Designing a minibinder against a Chitinophagaceae helix-turn-helix protein

Let's begin with the surface the binder covers. It lies mostly along the helical, N-terminal part of our target, a helix-turn-helix protein from Chitinophagaceae. Serine and arginine sit at one end, phenylalanine, leucine and methionine in the middle, and asparagine and lysine at the other end. Across this surface lies a 64-residue minibinder made of two helices.

Here is the target: MTYSSLLRKLFLPTLYNMAKQIRNNKLLKGIAAVLKELREAKDVSQEEVYNDTNIHVGRIETAKANPTVSTLSALCKYFDISLSEFYKRVEGL

And here is the starting binder: SPAKRAYARRYRNYRRQLLGMIAILRRALRGAGGEERREIEAMLRLTRRLLRALDEADYEDAQQ

Co-folded model of the target and the binder:
Amino acid sequence: MTYSSLLRKLFLPTLYNMAKQIRNNKLLKGIAAVLKELREAKDVSQEEVYNDTNIHVGRIETAKANPTVSTLSALCKYFDISLSEFYKRVEGL
Amino acid sequence: SPAKRAYARRYRNYRRQLLGMIAILRRALRGAGGEERREIEAMLRLTRRLLRALDEADYEDAQQ
Repeated sequence: MTYSSLLRKLFLPTLYNMAKQIRNNKLLKGIAAVLKELREAKDVSQEEVYNDTNIHVGRIETAKANPTVSTLSALCKYFDISLSEFYKRVEGL
Repeated sequence: SPAKRAYARRYRNYRRQLLGMIAILRRALRGAGGEERREIEAMLRLTRRLLRALDEADYEDAQQ
């Protein structure tokens, strides 16, 4: 085993994990921001969203929770926006 | 908030680790040649790219 091979074994898994965490956090923050924009545009509170959809959006809007695809789909339907357009806005942040 | 502080702490720890890895790779580079040198250079480029991405993410948090 060469010295460079040893360094690669030690460093690449850590670098990969760091890159994933940075990307994941950015994604959750983007989802939170777009969801909040949609809610404010509809002029409803988080409680009103819960009453209308049975979904608690508080932790999603603070980027503390990773919503399921089903949860995002239901919220997009509630806000009258397609899931593809939702993610297009997330990526445009 | 506890979540925001945990996130900031995680990013500071990542930055410290990336800088440490850069120092190790730079030292290894001084003694390397051929294919070994090229491999170390590739790792150094990757590590520096990730440091830039981390600093850009940290900047975005500061602008809130």

Every structure and every effect on binding here is a computed estimate, and none has been measured. Each candidate is made from the current lead, meaning the best design so far, and is compared with it. Mutations are always in the binder.

1. With Y7D in place, the binder plausibly binds the target better, according to the prediction. The tyrosine, in the first helix, hydrogen-bonds to target N25 and rests against N25 and K29. Aspartate trades those contacts for a salt bridge to K29, and in this background the charge pair appears to be worth more. Y7D is carried forward.

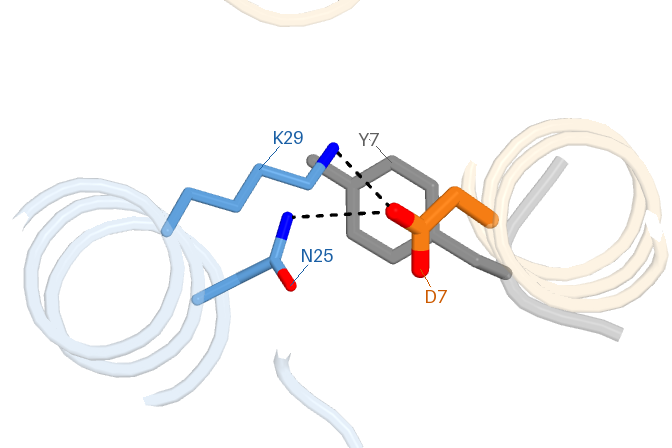
Y7D beside target N25 and K29, with the old side chain in gray, the new one in orange and target residues in blue. Throughout, dashed lines are the polar contacts of just the one model drawn; the text follows the consensus of the predictions, so the two can differ.

2. Introduce I24S and L25K together, and what you get is a large decline in predicted binding. Both original side chains reach from the first helix to target F11, whereas the mutant cannot be placed reliably on the target. A hydroxyl and a charge are probably poor company for that aromatic ring, though we cannot divide the blame. We keep the current lead.

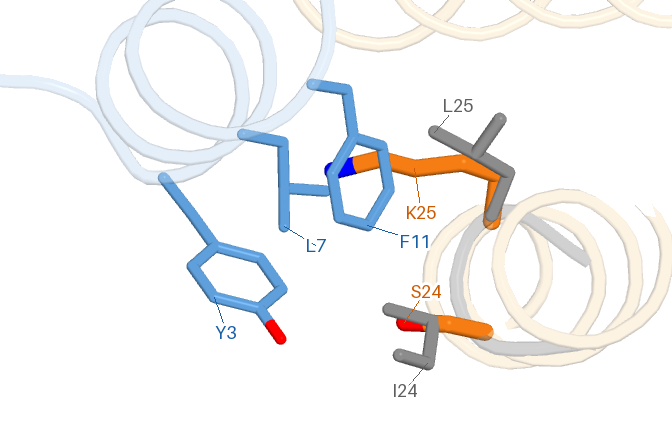
I24S and L25K, laid onto the earlier design's pose, with target Y3, L7 and F11.

3. Next is L18S, which seems to hurt modelled binding badly. This first-helix leucine lies against target M18, and with serine there, no dependable binding arrangement emerges. The likely reason is that a small polar group cannot replace leucine's nonpolar contact with the methionine. Leucine stays.

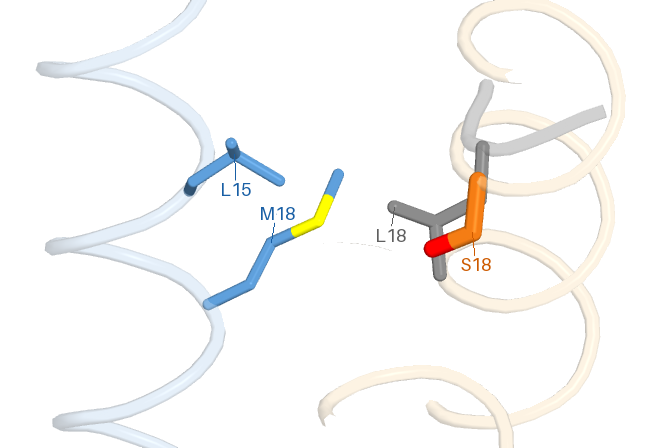
L18S with target L15 and M18.

4. Relative to the current lead, P2F with M21L greatly weakens the computed association. Binder P2, in a loop, has no consistent target contact, while M21 in the first helix nestles among target F11, T14 and L15. The mutant's placement is uncertain. We might suspect the loss of methionine's flexible fit, but neither mutation is tested alone, and both are dropped.

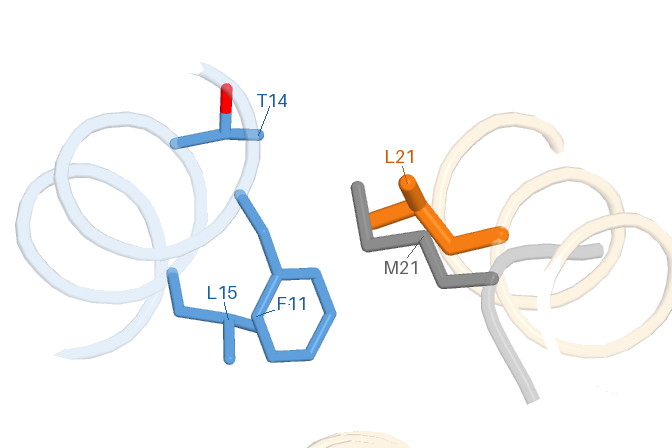
M21L with target F11, T14 and L15.

5. What E39F produces is much weaker predicted binding. We are now on the second helix, where the glutamate hydrogen-bonds to target S4. Phenylalanine cannot make that bond and brings a bulky ring to a polar spot, which may be why the binder no longer settles convincingly on the target. We retain glutamate.

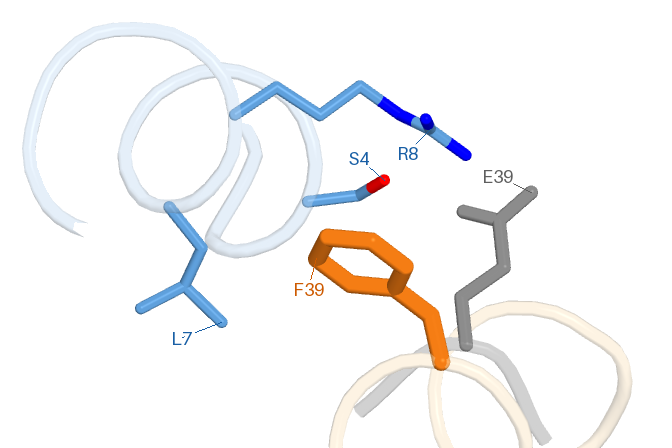
E39F with target S4, L7 and R8.

6. Now take L50V: probably a better binder, by the calculation. Leucine at this second-helix position touches target L15, M18 and A19. Valine touches only L15, but binder T47 now meets L15 as well. Perhaps the shorter side chain lets the neighbouring turn of helix sit closer. This candidate becomes the current lead.

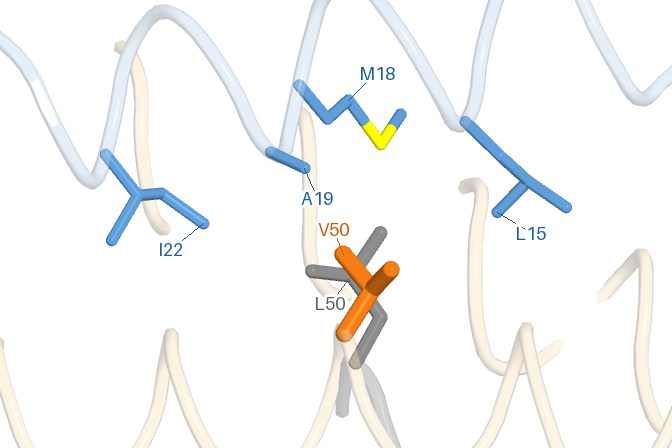
L50V with target L15, M18, A19 and I22.

7. With D7R in place, the binder is expected to bind about as well as before. Notice that in the current lead, D7 no longer holds a steady contact with the target. Arginine reaches target N25 but also brings its positive charge near K29, so a gain and a penalty may cancel. Aspartate stays.

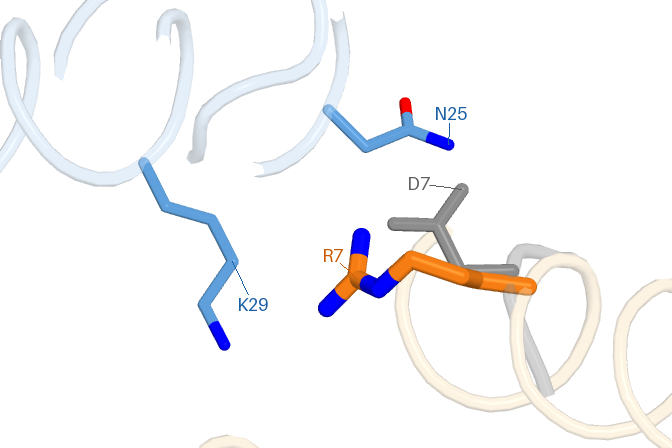
D7R with target N25 and K29.

8. Introduce L46V and you get no real shift in predicted binding. The second-helix leucine rests on target L15, which the shorter valine only grazes. Binder T47 and V50 also contact L15 in the current lead, and that may make this loss affordable. The mutation is not kept.

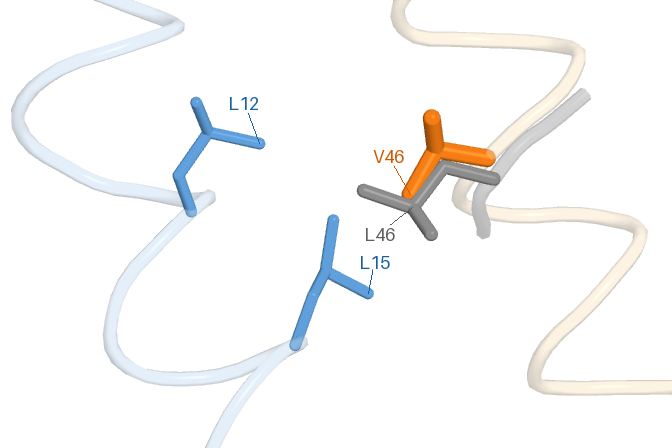
L46V with target L12 and L15.

9. Pairing D7R with R26K seems not to matter for modelled binding. Arginine again gains contact with target N25 while sitting near the like charge of K29. Binder position 26, in the first helix, makes no lasting target contact as either arginine or lysine. The result matches D7R alone, and the current lead stands.

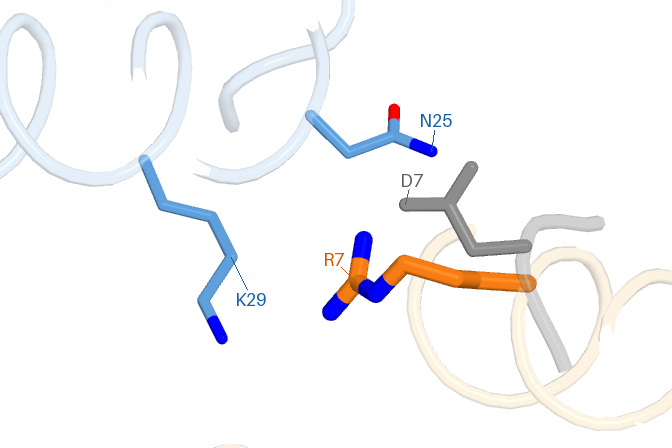
D7R, from the paired mutations, with target N25 and K29.

10. Relative to the current lead, A3E leaves the computed association about the same. In the loop at the binder's N-terminus, alanine touches target K64, and glutamate touches T62 instead. You might expect the acid to pair with that lysine, but no salt bridge appears. We stay with alanine.

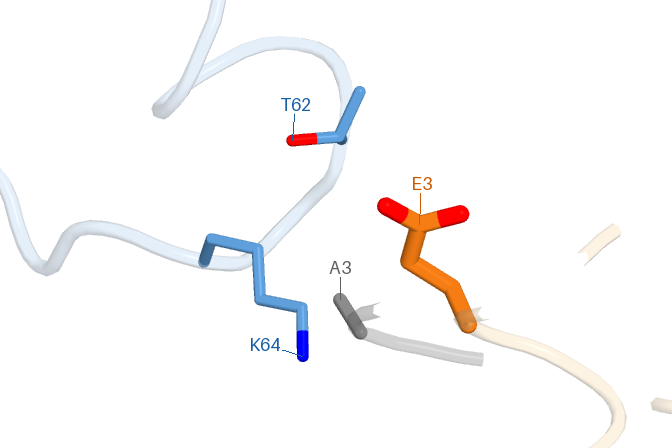
A3E with target T62 and K64.

11. What E36H produces, in the prediction, is essentially unaltered binding. The second-helix glutamate lies against target S4 and hydrogen-bonds to the backbone of Y3 and S4. Histidine bonds to S4 and touches T2, so one polar attachment apparently substitutes for another. Meanwhile, target L7 loses contact with binder M43 and gains it with binder L25. Glutamate is retained.

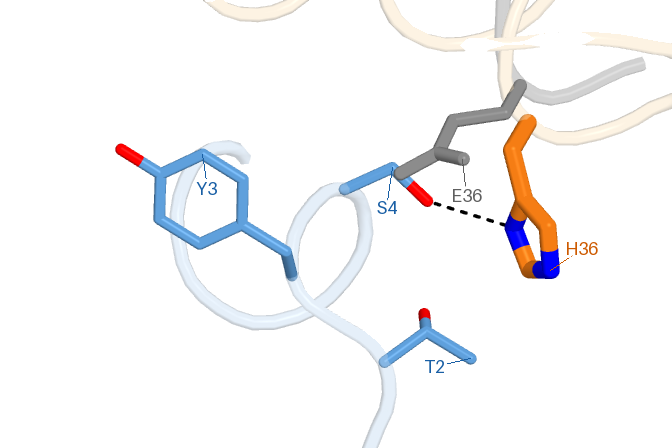
E36H with target T2, Y3 and S4.

12. Now take L25M: probably a neutral change for computed binding. Leucine and methionine both lean on target F11, so this position seems to accept more than one nonpolar side chain of roughly that size. The current lead is unchanged.

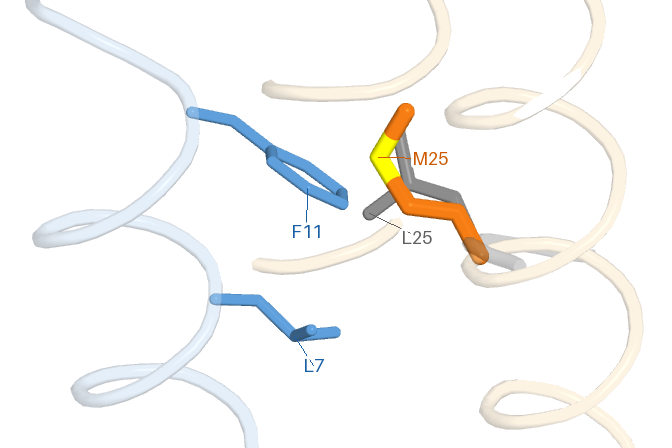
L25M with target L7 and F11.

13. With L29A in place, the modelled binder plausibly holds the target just as well. Neither leucine nor alanine, here toward the end of the first helix, keeps up any contact with the target. Trimming the side chain therefore appears to cost the interface nothing, and with no gain either, we leave it aside.

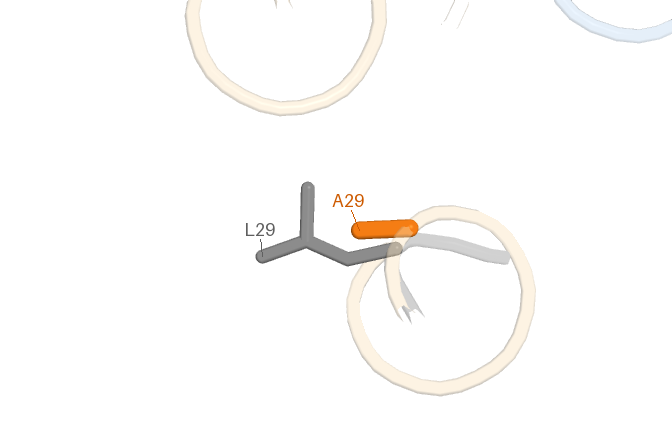
L29A, with no target residue close enough to be drawn.

14. Introduce R10Q and M43L, and what you get is an improvement in predicted binding. In the first helix, an arginine with no regular target partner becomes a glutamine that hydrogen-bonds to target N25. In the second, leucine keeps methionine's contacts with target L7 and R8 and adds L12. Binder D7 also comes to rest against target N25, and binder V50 against target M18. Either mutation, or both, could be responsible, and they enter the current lead together.

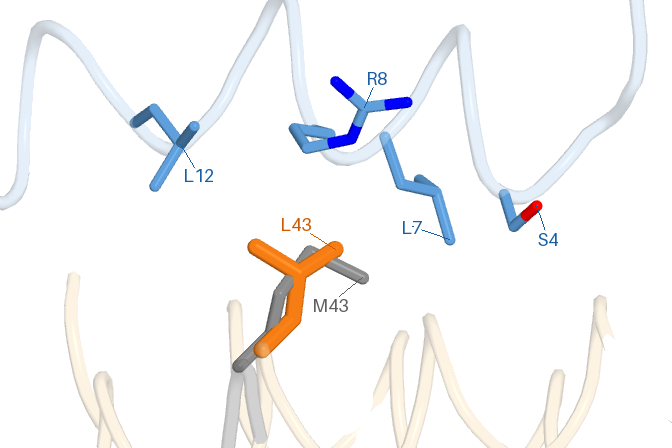
M43L with target S4, L7, R8 and L12.

15. Next is L54F, which seems to hurt computed binding severely. The second-helix leucine contacts target I22, and phenylalanine reaches both I22 and M18. Binder L25 and A53 even gain contacts, with target L7 and I22 respectively. But binder D7 loses its hydrogen bond and packing with target N25, along with its salt bridge to K29. The larger ring may shift the binder enough to loosen that polar end. Leucine stays.

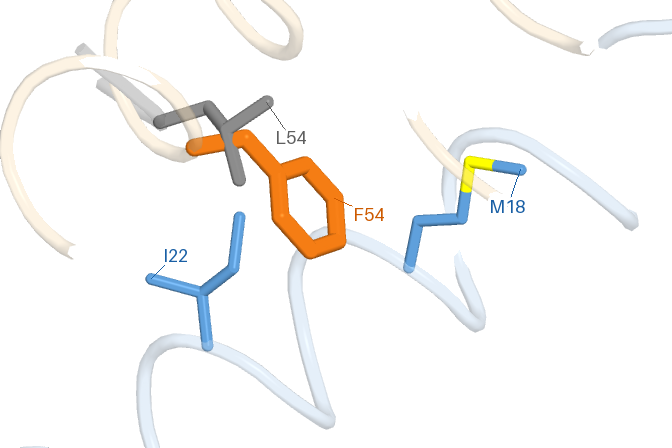
L54F with target M18 and I22.

16. Relative to the current lead, L43D weakens the predicted association. Leucine lies against target L7, R8 and L12. Aspartate gives up L7 and L12, forming a salt bridge with R8 and a hydrogen bond to Y3. Binder I24, L25 and I40 gather against target Y3, while L25 loses target F11 and binder E36 loses its hold on target S4. The new polar bonds apparently do not repay the lost packing and the rearrangement, so we keep leucine.

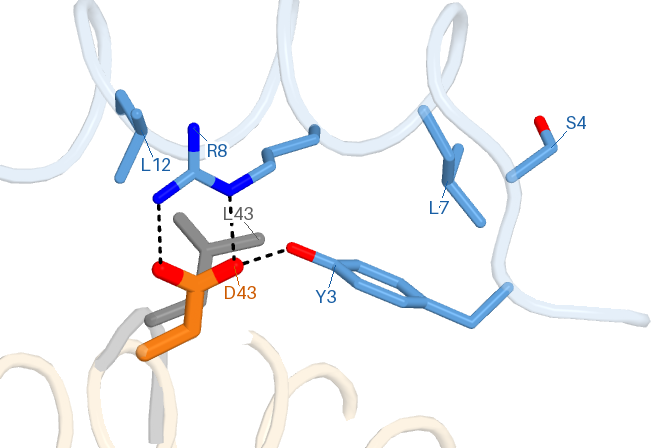
L43D with target Y3, S4, L7, R8 and L12.

17. What D7Y produces is tighter predicted binding. Here the aspartate has a hydrogen bond and packing with target N25, plus a salt bridge to K29. Tyrosine spreads across target N25, K29 and A63 and hydrogen-bonds to the A63 backbone. Binder A3 gains contact with target T62, while binder E60 loses a salt bridge to target K26. Why should reversing our first mutation help? The starting tyrosine lacks the A63 contacts, so the intervening mutations may give the ring a better seat. We carry D7Y forward.

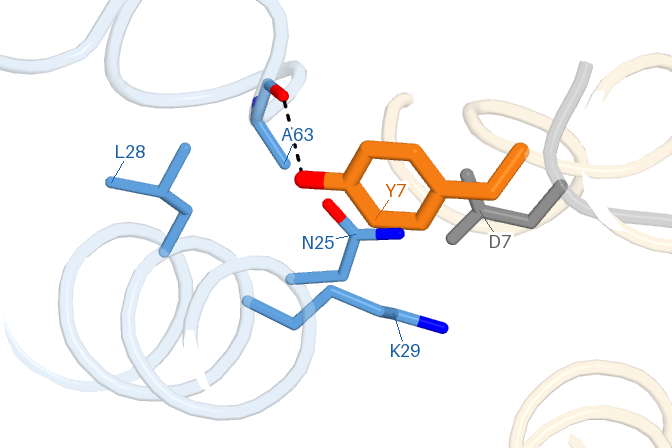
D7Y with target N25, L28, K29 and A63.

That candidate is the best of the series. It differs from the start by R10Q, M43L and L50V, with position 7 back at tyrosine. Its predicted binding is far better than the starting design's, and its interface is modelled with confidence.

Here is its sequence: SPAKRAYARQYRNYRRQLLGMIAILRRALRGAGGEERREIEALLRLTRRVLRALDEADYEDAQQ

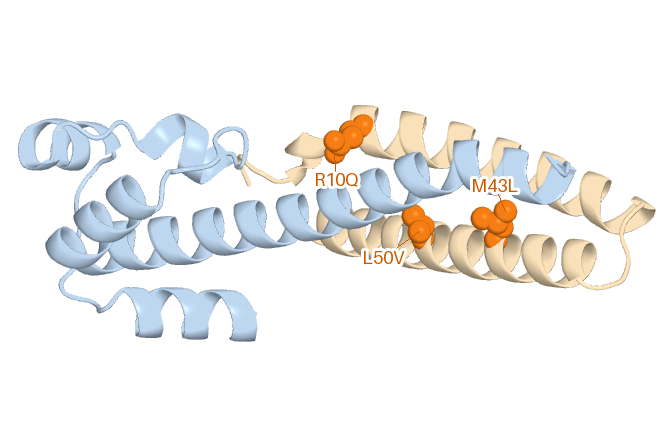
The whole final complex, with the target in pale blue, the binder in pale orange and the side chains of R10Q, M43L and L50V as orange spheres.

So what does this target want from a binder? In the middle, the predictions favor well-fitted nonpolar side chains over target F11, L15, M18 and I22. The binder's first helix supplies L18, M21, I24 and L25, and its second supplies L46, V50 and L54. Size matters here: valine is preferred to leucine at 50, and leucine to phenylalanine at 54, while methionine at 25 and valine at 46 are tolerated. Position 43 does better as leucine than as aspartate, even with target R8 close by.

At the ends, the predictions favor hydrogen-bonding side chains. Near target S4, that means binder E39 and either glutamate or histidine at 36. At the opposite end, the best design offers Q10 and Y11 to target N25, and D61 to target K29, though Q10 is only ever introduced together with L43. Binder position 7 depends on its surroundings, with tyrosine favored in the setting where it reaches the backbone of target A63.

Finally, the predictions argue against serine at binder position 18, phenylalanine at 39 or 54, aspartate at 43, and the pairs I24S with L25K and P2F with M21L. They favor a binder that keeps the nonpolar middle and both polar ends seated together, so weigh any new contact against what it displaces elsewhere.